The target is the MmeI-like N-terminal domain-containing protein from Pseudomonadota.

Target sequence: MNISQVEEKIKALGDTIDKVEFIFSLLECYGKPKASITRLKMVGRGSYNLAKKEGEVLWKKQVYYKSTVSDKLLSTIDEMKHSESAKKHQPRFIIAVNDTQLVAIDTLNS

Starting nanobody, numbered sequentially: QVQLVESGGGLVQAGGSLRLSCAASGSFDGAIAVGWYRQAPGKQRELVAVIFGTGYTKYADSVEGRSTISSDNAKNTVYLQLSSLKPEDTAVYYCNANYAIRRSLFSVDPYWGQGTQVTVSS

Here is the predicted structure of the unmutated complex.
Amino acid sequence: MNISQVEEKIKALGDTIDKVEFIFSLLECYGKPKASITRLKMVGRGSYNLAKKEGEVLWKKQVYYKSTVSDKLLSTIDEMKHSESAKKHQPRFIIAVNDTQLVAIDTLNS
Amino acid sequence: QVQLVESGGGLVQAGGSLRLSCAASGSFDGAIAVGWYRQAPGKQRELVAVIFGTGYTKYADSVEGRSTISSDNAKNTVYLQLSSLKPEDTAVYYCNANYAIRRSLFSVDPYWGQGTQVTVSS
Repeated sequence: MNISQVEEKIKALGDTIDKVEFIFSLLECYGKPKASITRLKMVGRGSYNLAKKEGEVLWKKQVYYKSTVSDKLLSTIDEMKHSESAKKHQPRFIIAVNDTQLVAIDTLNS
Repeated sequence: QVQLVESGGGLVQAGGSLRLSCAASGSFDGAIAVGWYRQAPGKQRELVAVIFGTGYTKYADSVEGRSTISSDNAKNTVYLQLSSLKPEDTAVYYCNANYAIRRSLFSVDPYWGQGTQVTVSS
């Protein structure tokens, strides 16, 4: 995917995102069950969230999510796409946000 | 398409309270987050409070303990209650809502109100 194609997928956000809660609210808006989202929010045993770093979400076969700073958005999404985590857990969607922008990749489009 | 209209601003003495309202022309169904921001003259716009579609709320440190954000879904309205007001709270207060687009996955449509002035006199 070249730079022009990635920039076309960048979506504007409002100025304020609680980057931790944003993804859970977004998933709920797209119809993911509240019970699954509760398990994504859990820490430790029983959690659906395979991410090792706080504030990140890695949900097997569903979504891989990180937040970052404004000048790192494109490098972050590229690193996630090529990561061992994405290879291993096969998230359908890979999503990166900063304070004002969101970019997403649908991995089934490759 | 959504329009956001703020109300409840005005002139108030320090130590007083105000309740700001943000009414949506349609509804807040599908809103990922609805937030209140403020901008004082010569300063950058800053978050005051946000409520997410999940019900989770977050507050800026500057207003924590003296503000409450809440929603009334029956009235399509989000409220910001401000108490123990200080002159430094003087600003234009803006409502923002970020909606999930129904057909385009992970698309967000941001809306802003025109703002309501809050002036706190000493």

All structures and changes in binding here are predicted, not measured.

Problem: The binder's Phe52, in CDR2, rests against target Asp18, Glu21, Phe22 and Ser25. Would Phe52 to Asn, with Gly30 to Asp and Ile101 to Val, make the binder better?

Solution: Probably not; it looks far worse, and the starting design stays. No reliable pose emerges, perhaps because small, polar asparagine cannot replace the ring's broad packing surface.

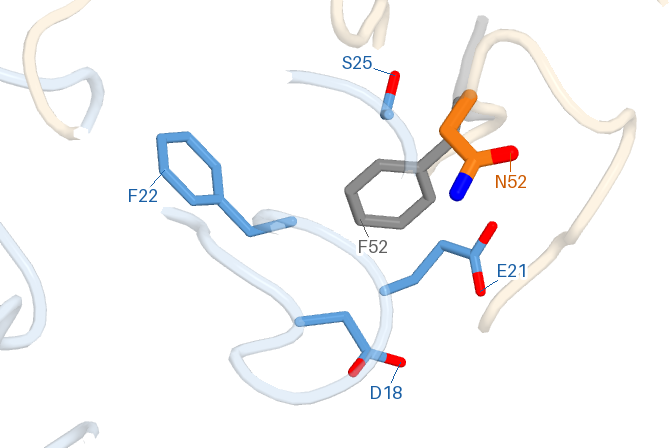
Phe52 to Asn on the earlier pose (old side chain gray, new orange), with target Asp18, Glu21, Phe22 and Ser25 in blue. Each close-up shows one of several predicted models, with close polar atoms joined by dashes; the text counts only contacts that most of the models share.

Problem: In CDR3, Leu105 and Phe106 both touch target Tyr30 and Phe93. Tag the design with Asn98 to Ile, Leu105 to Gly and Phe106 to Leu: better, worse or tie?

Solution: Worse, by prediction, so it is dropped. Its placement is uncertain, but shrinking two neighboring side chains may uncover a hydrophobic patch on the target.

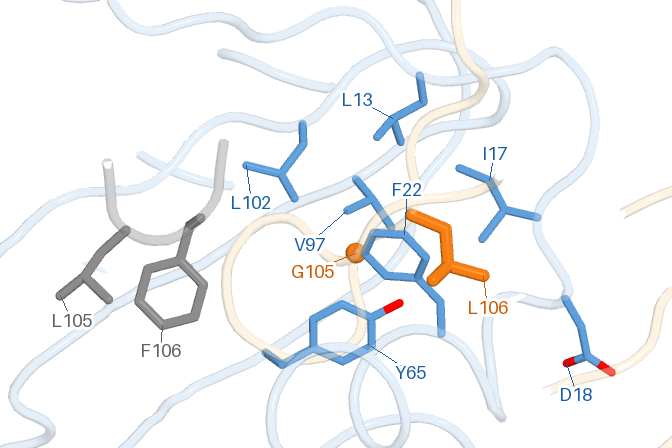
Phe106 to Leu and Leu105 to Gly on the earlier pose, with target Leu13, Phe22 and Leu102.

Problem: Binder Thr54 hydrogen-bonds to target Glu21. True or false: Phe52 to Tyr, Thr54 to Ile and Leu105 to Gly together change binding very little.

Solution: False; predicted binding deteriorates sharply, leaving no clear pose. Isoleucine lacks threonine's hydroxyl, which may compound the loss of leucine's packing.

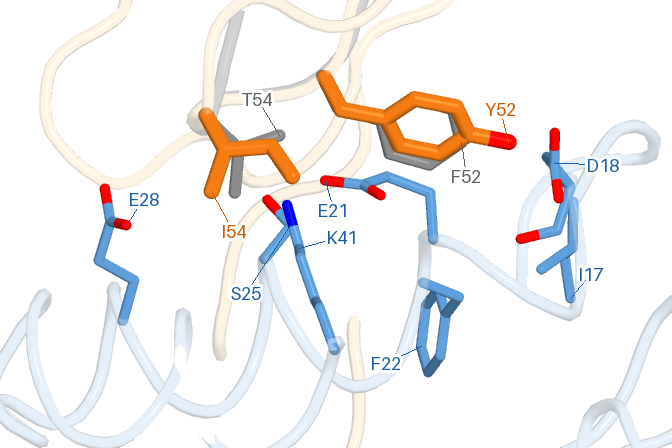
Thr54 to Ile and Phe52 to Tyr on the earlier pose, with target Glu21, Phe22 and Ser25.

Problem: Binder Tyr56 leans on target Glu21, as Phe52 does. Are Phe52 to Ile, Tyr56 to Asp and Leu105 to Ala bad news for binding?

Solution: Yes, predicted binding suffers badly. The contacts are unresolved, but aspartate may repel the acidic Glu21 while the other substitutions reduce packing.

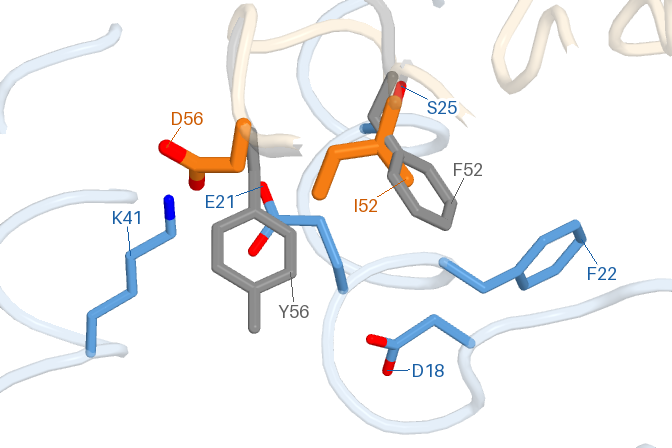
Phe52 to Ile and Tyr56 to Asp on the earlier pose, with target Asp18, Glu21 and Phe22.

Problem: Binder Lys58 touches target Asp18, while Ala100 and Ser107 meet target Tyr30. Would Lys58 to Ser, Ala100 to Val and Ser107 to Trp improve the binder?

Solution: Probably not; it looks much worse and has no dependable pose. Added bulk may crowd CDR3, and serine gives up a positive charge beside an acid.

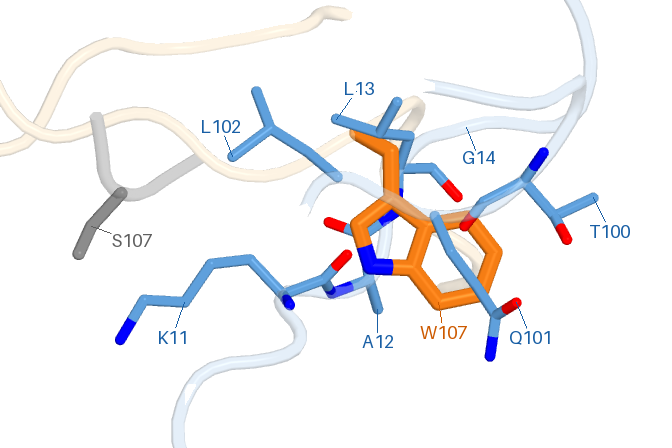
Ser107 to Trp on the earlier pose, with target Ala12, Leu13 and Leu102.

Problem: Binder Phe106 nestles among target Leu26, Tyr30, Phe93, Ile95 and Ala104. Tag Gly30 to Lys, Ala100 to Val and Phe106 to Tyr: better, worse or tie?

Solution: Worse, by a wide predicted margin. The pose is doubtful, though burying tyrosine's hydroxyl in such oily surroundings could be costly.

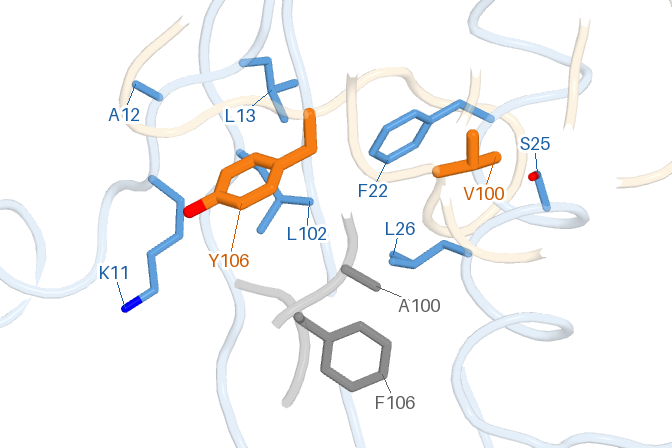
Phe106 to Tyr and Ala100 to Val on the earlier pose, with target Leu13, Phe22 and Leu26.

Problem: Binder Gly30 grazes target Cys29, Tyr56 meets target Glu21, and Asp109 has no lasting contact. True or false: Gly30 to Ser, Tyr56 to Val and Asp109 to Glu barely change binding.

Solution: False; predicted binding improves greatly, and all three substitutions enter the best design so far. Each new residue repeats its predecessor's contact pattern, so the contacts do not explain the gain.

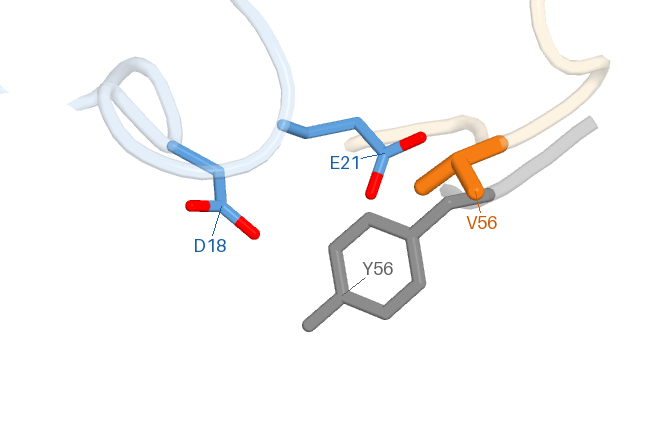
Tyr56 to Val, with target Asp18 and Glu21.

Problem: Binder Ser104 and Phe106 make backbone hydrogen bonds to target Tyr30. Do Ser30 to Ile, Ser104 to Asp and Phe106 to Met spell trouble?

Solution: Yes, modelled binding falls steeply. Although Ile30 packs against target Cys29, binder positions 104, 106 and 107 lose their bonds to Tyr30, and Met106 misses target Leu27. CDR3's grip probably loosens.

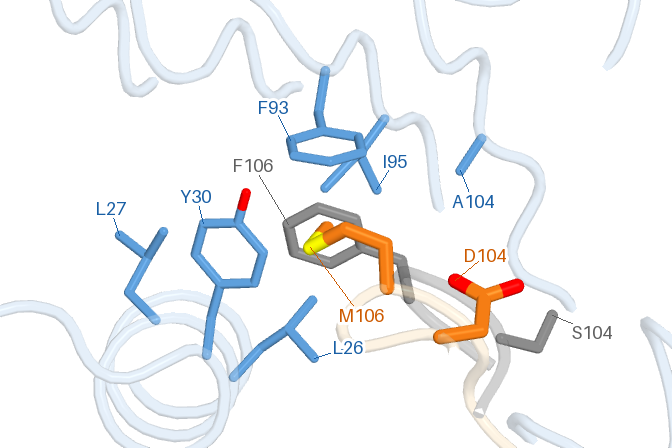
Phe106 to Met and Ser104 to Asp, with target Leu26, Tyr30 and Phe93.

Problem: In CDR1, Ile32 lies against target Phe22, Ser25 and Leu26, while Asp29 and Ala31 skim the surface. Would Asp29 to Met, Ala31 to Lys and Ile32 to Trp help?

Solution: Probably not; the design looks far worse, with no convincing pose. Tryptophan may be too large to fit against this target helix.

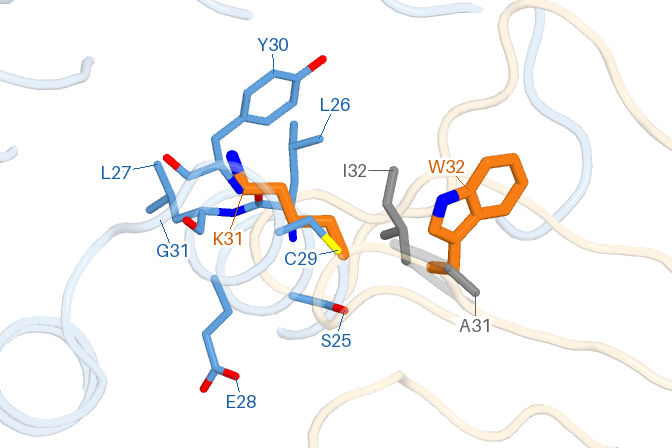
Ile32 to Trp and Ala31 to Lys on the earlier pose, with target Ser25, Leu26 and Cys29.

Problem: Binder Ile32, Phe52 and Thr54 all touch target Ser25. Tag Ile32 to Trp, Phe52 to Ile and Thr54 to Leu: better, worse or tie?

Solution: Worse, and heavily so in the prediction. No pose is trustworthy; reshaping these side chains and removing threonine's hydroxyl plausibly spoils the fit along the helix.

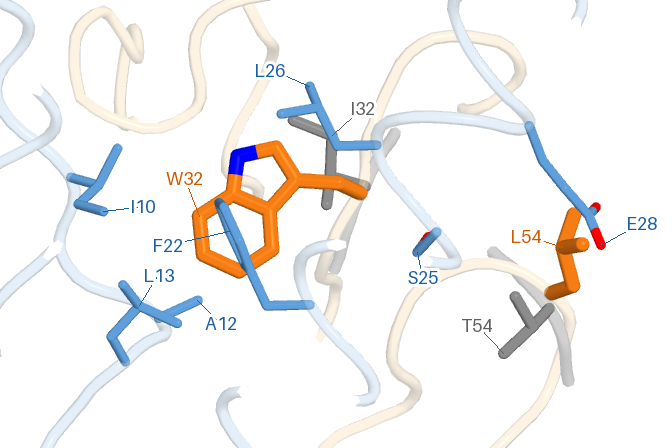
Ile32 to Trp and Thr54 to Leu on the earlier pose, with target Phe22, Ser25 and Glu28.

Problem: Binder Val50 and Asn96 brush target Ile17 and Ala12 respectively, and Val56 contacts target Glu21. True or false: Val50 to Tyr, Val56 to Ile and Asn96 to Asp make little difference.

Solution: False; computed binding deteriorates severely and the pose becomes uncertain. Even lightly contacting positions may lack room for a ring or tolerance for a charge.

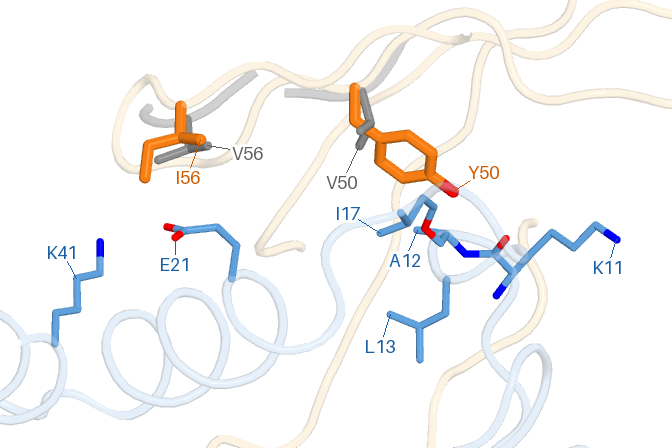
Val56 to Ile and Val50 to Tyr on the earlier pose, with target Ile17 and Glu21.

Problem: Binder Thr54 sits among target Glu21, Phe24, Ser25 and Glu28, and Ala100 against target Cys29 and Tyr30. Are Thr54 to Tyr, Ala100 to Val and Ser107 to Met bad news?

Solution: Yes, binding is expected to suffer greatly. The new contacts are unclear, but every substitution adds bulk, suggesting crowding.

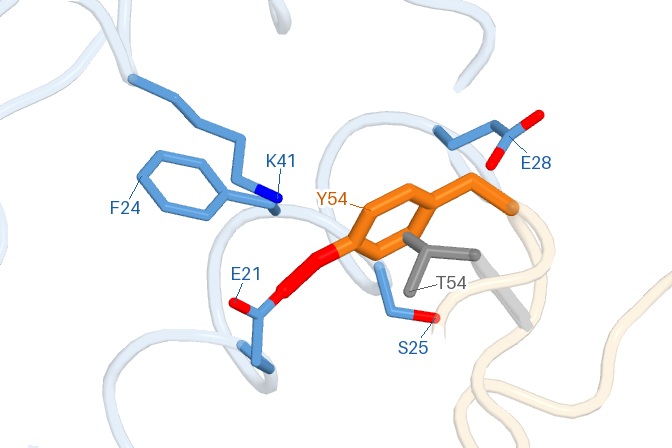
Thr54 to Tyr, with target Glu21, Phe24, Ser25 and Glu28.

Problem: Binder Leu105 and Phe106 share target Phe93. Would Ser30 to Gly, Leu105 to Gly and Phe106 to Met make a better binder?

Solution: Probably not; it looks much worse and finds no settled placement. Glycine and flexible methionine likely cover the hydrophobic patch poorly.

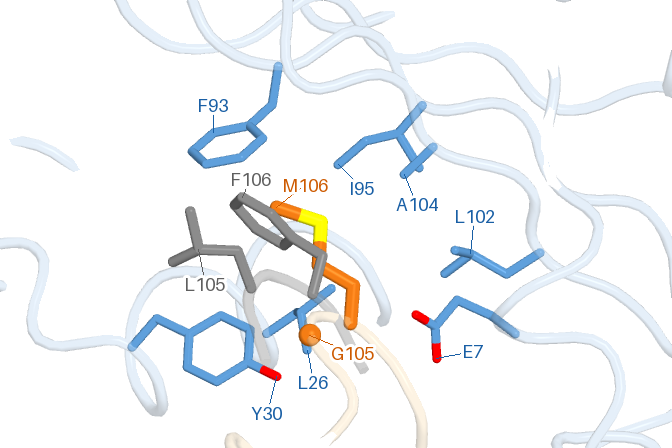
Phe106 to Met and Leu105 to Gly, with target Tyr30, Phe93 and Ile95.

Problem: Binder Phe106 reaches target Leu26, Leu27, Tyr30, Phe93 and Ile95. Tag Thr54 to Val, Leu105 to Ile and Phe106 to Trp: better, worse or tie?

Solution: Worse, with a large predicted drop and no firm pose. Tryptophan may overfill the site, and valine cannot reproduce threonine's side-chain hydrogen bonding.

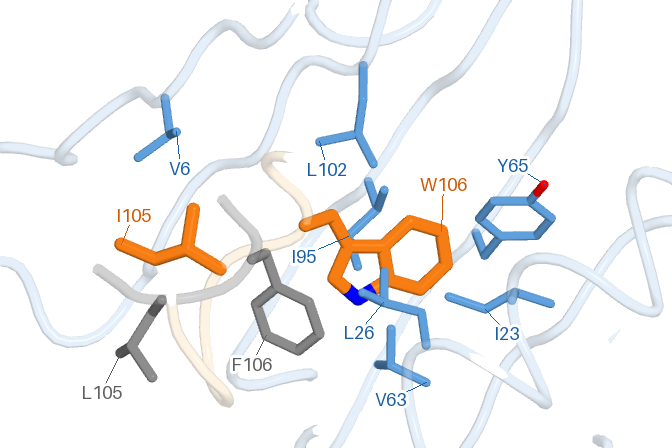
Phe106 to Trp and Leu105 to Ile on the earlier pose, with target Leu26, Ile95 and Leu102.

Problem: Binder Ile32 and Phe52 both press on target Phe22. True or false: Ile32 to Ala, Phe52 to Val and Leu105 to Phe leave binding much the same.

Solution: False; predicted binding weakens drastically. The geometry is uncertain, but the smaller residues could leave gaps against the helix.

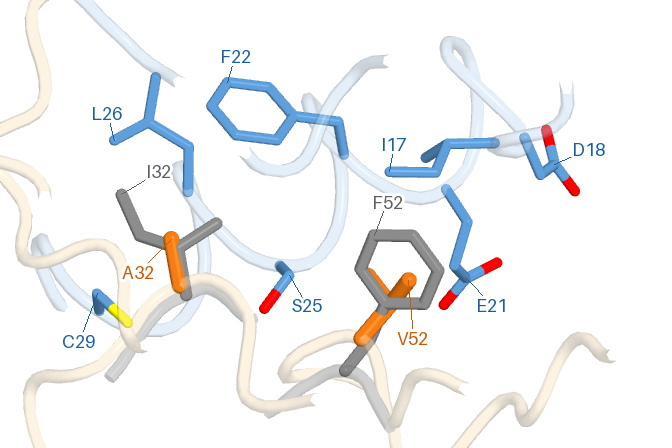
Ile32 to Ala and Phe52 to Val on the earlier pose, with target Phe22, Ser25 and Leu26.

Problem: Binder Ile32 rests on the helix, Asn98 hardly reaches target Ile10, and Ser107 makes a backbone hydrogen bond to target Tyr30. Are Ile32 to Val, Asn98 to Ile and Ser107 to Gly bad news?

Solution: No, good news: predicted binding rises, and all three carry forward. Val32 keeps the old contacts and adds target Cys29, Ile98 packs against target Leu13 and Phe22, and Gly107 retains the backbone bond. Binder Arg102 also gains a hydrogen bond to Cys29's backbone. Extra hydrophobic packing may help, though no substitution can be credited alone.

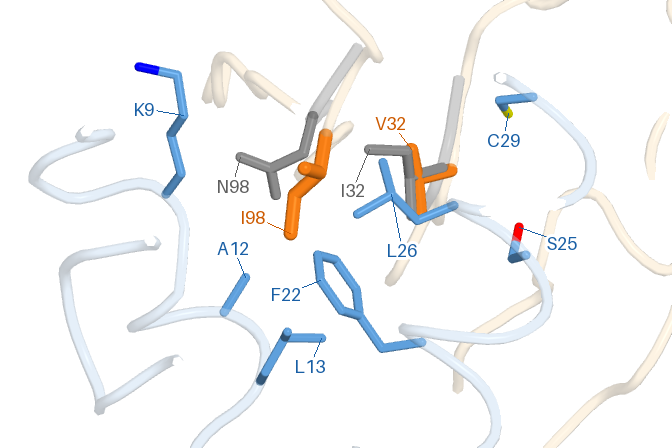
Ile32 to Val and Asn98 to Ile, with target Leu13, Phe22 and Cys29.

Problem: Binder Val32 and Gly53 form backbone hydrogen bonds to target Ser25. Would Val32 to Ile, Gly53 to Asn and Asn96 to Met improve on the best design so far?

Solution: Probably not; it looks far worse, lacks a credible pose and is discarded. Ile32 is tolerated in earlier designs, so crowding at position 53 or 96 seems the likelier cause.

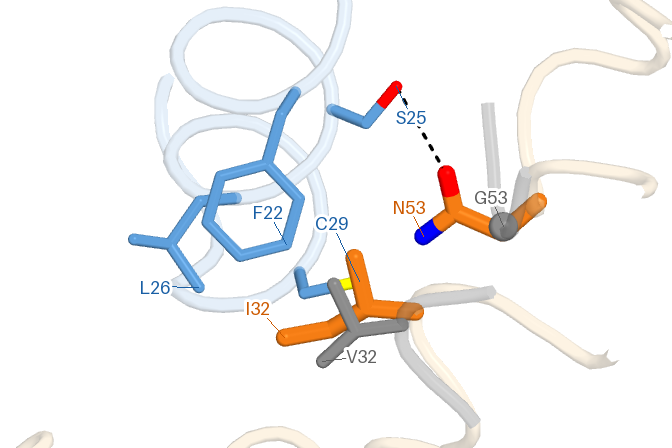
Val32 to Ile and Gly53 to Asn, with target Phe22, Ser25, Leu26 and Cys29.

The best design overall carries Gly30 to Ser, Ile32 to Val, Tyr56 to Val, Asn98 to Ile, Ser107 to Gly and Asp109 to Glu. It is predicted to bind far better than the start, with moderate confidence in its interface.

Final sequence: QVQLVESGGGLVQAGGSLRLSCAASGSFDSAVAVGWYRQAPGKQRELVAVIFGTGVTKYADSVEGRSTISSDNAKNTVYLQLSSLKPEDTAVYYCNAIYAIRRSLFGVEPYWGQGTQVTVSS

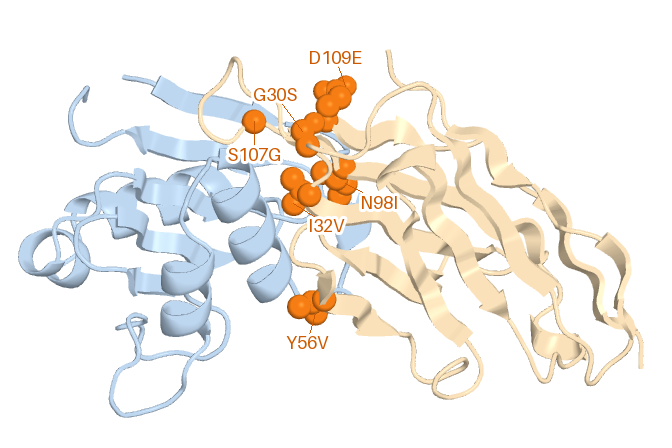
The final complex, target pale blue and binder pale orange, with substituted side chains as orange spheres.

The predictions favor a binder that fits closely along the target's helix from Glu21 to Tyr30. That means a medium branched side chain at binder position 32, phenylalanine at 52, glycine at 53 and threonine at 54 to bond with target Glu21. Nearby, valine suits position 56, and Lys58 forms a salt bridge with target Asp18.

In CDR3, they favor hydrophobic Ile98 against target Leu13 and Phe22, Leu105 and Phe106 over the patch around target Phe93, and small residues at 100 and 107, with the loop's backbone bonds to target Tyr30 intact.

Because the substitutions come in groups, each preference is an inference. The pattern argues against replacing either phenylalanine, trimming Leu105, removing Thr54's hydroxyl, adding much bulk at 32, enlarging 53, 100 or 107, or placing an acid beside target Glu21.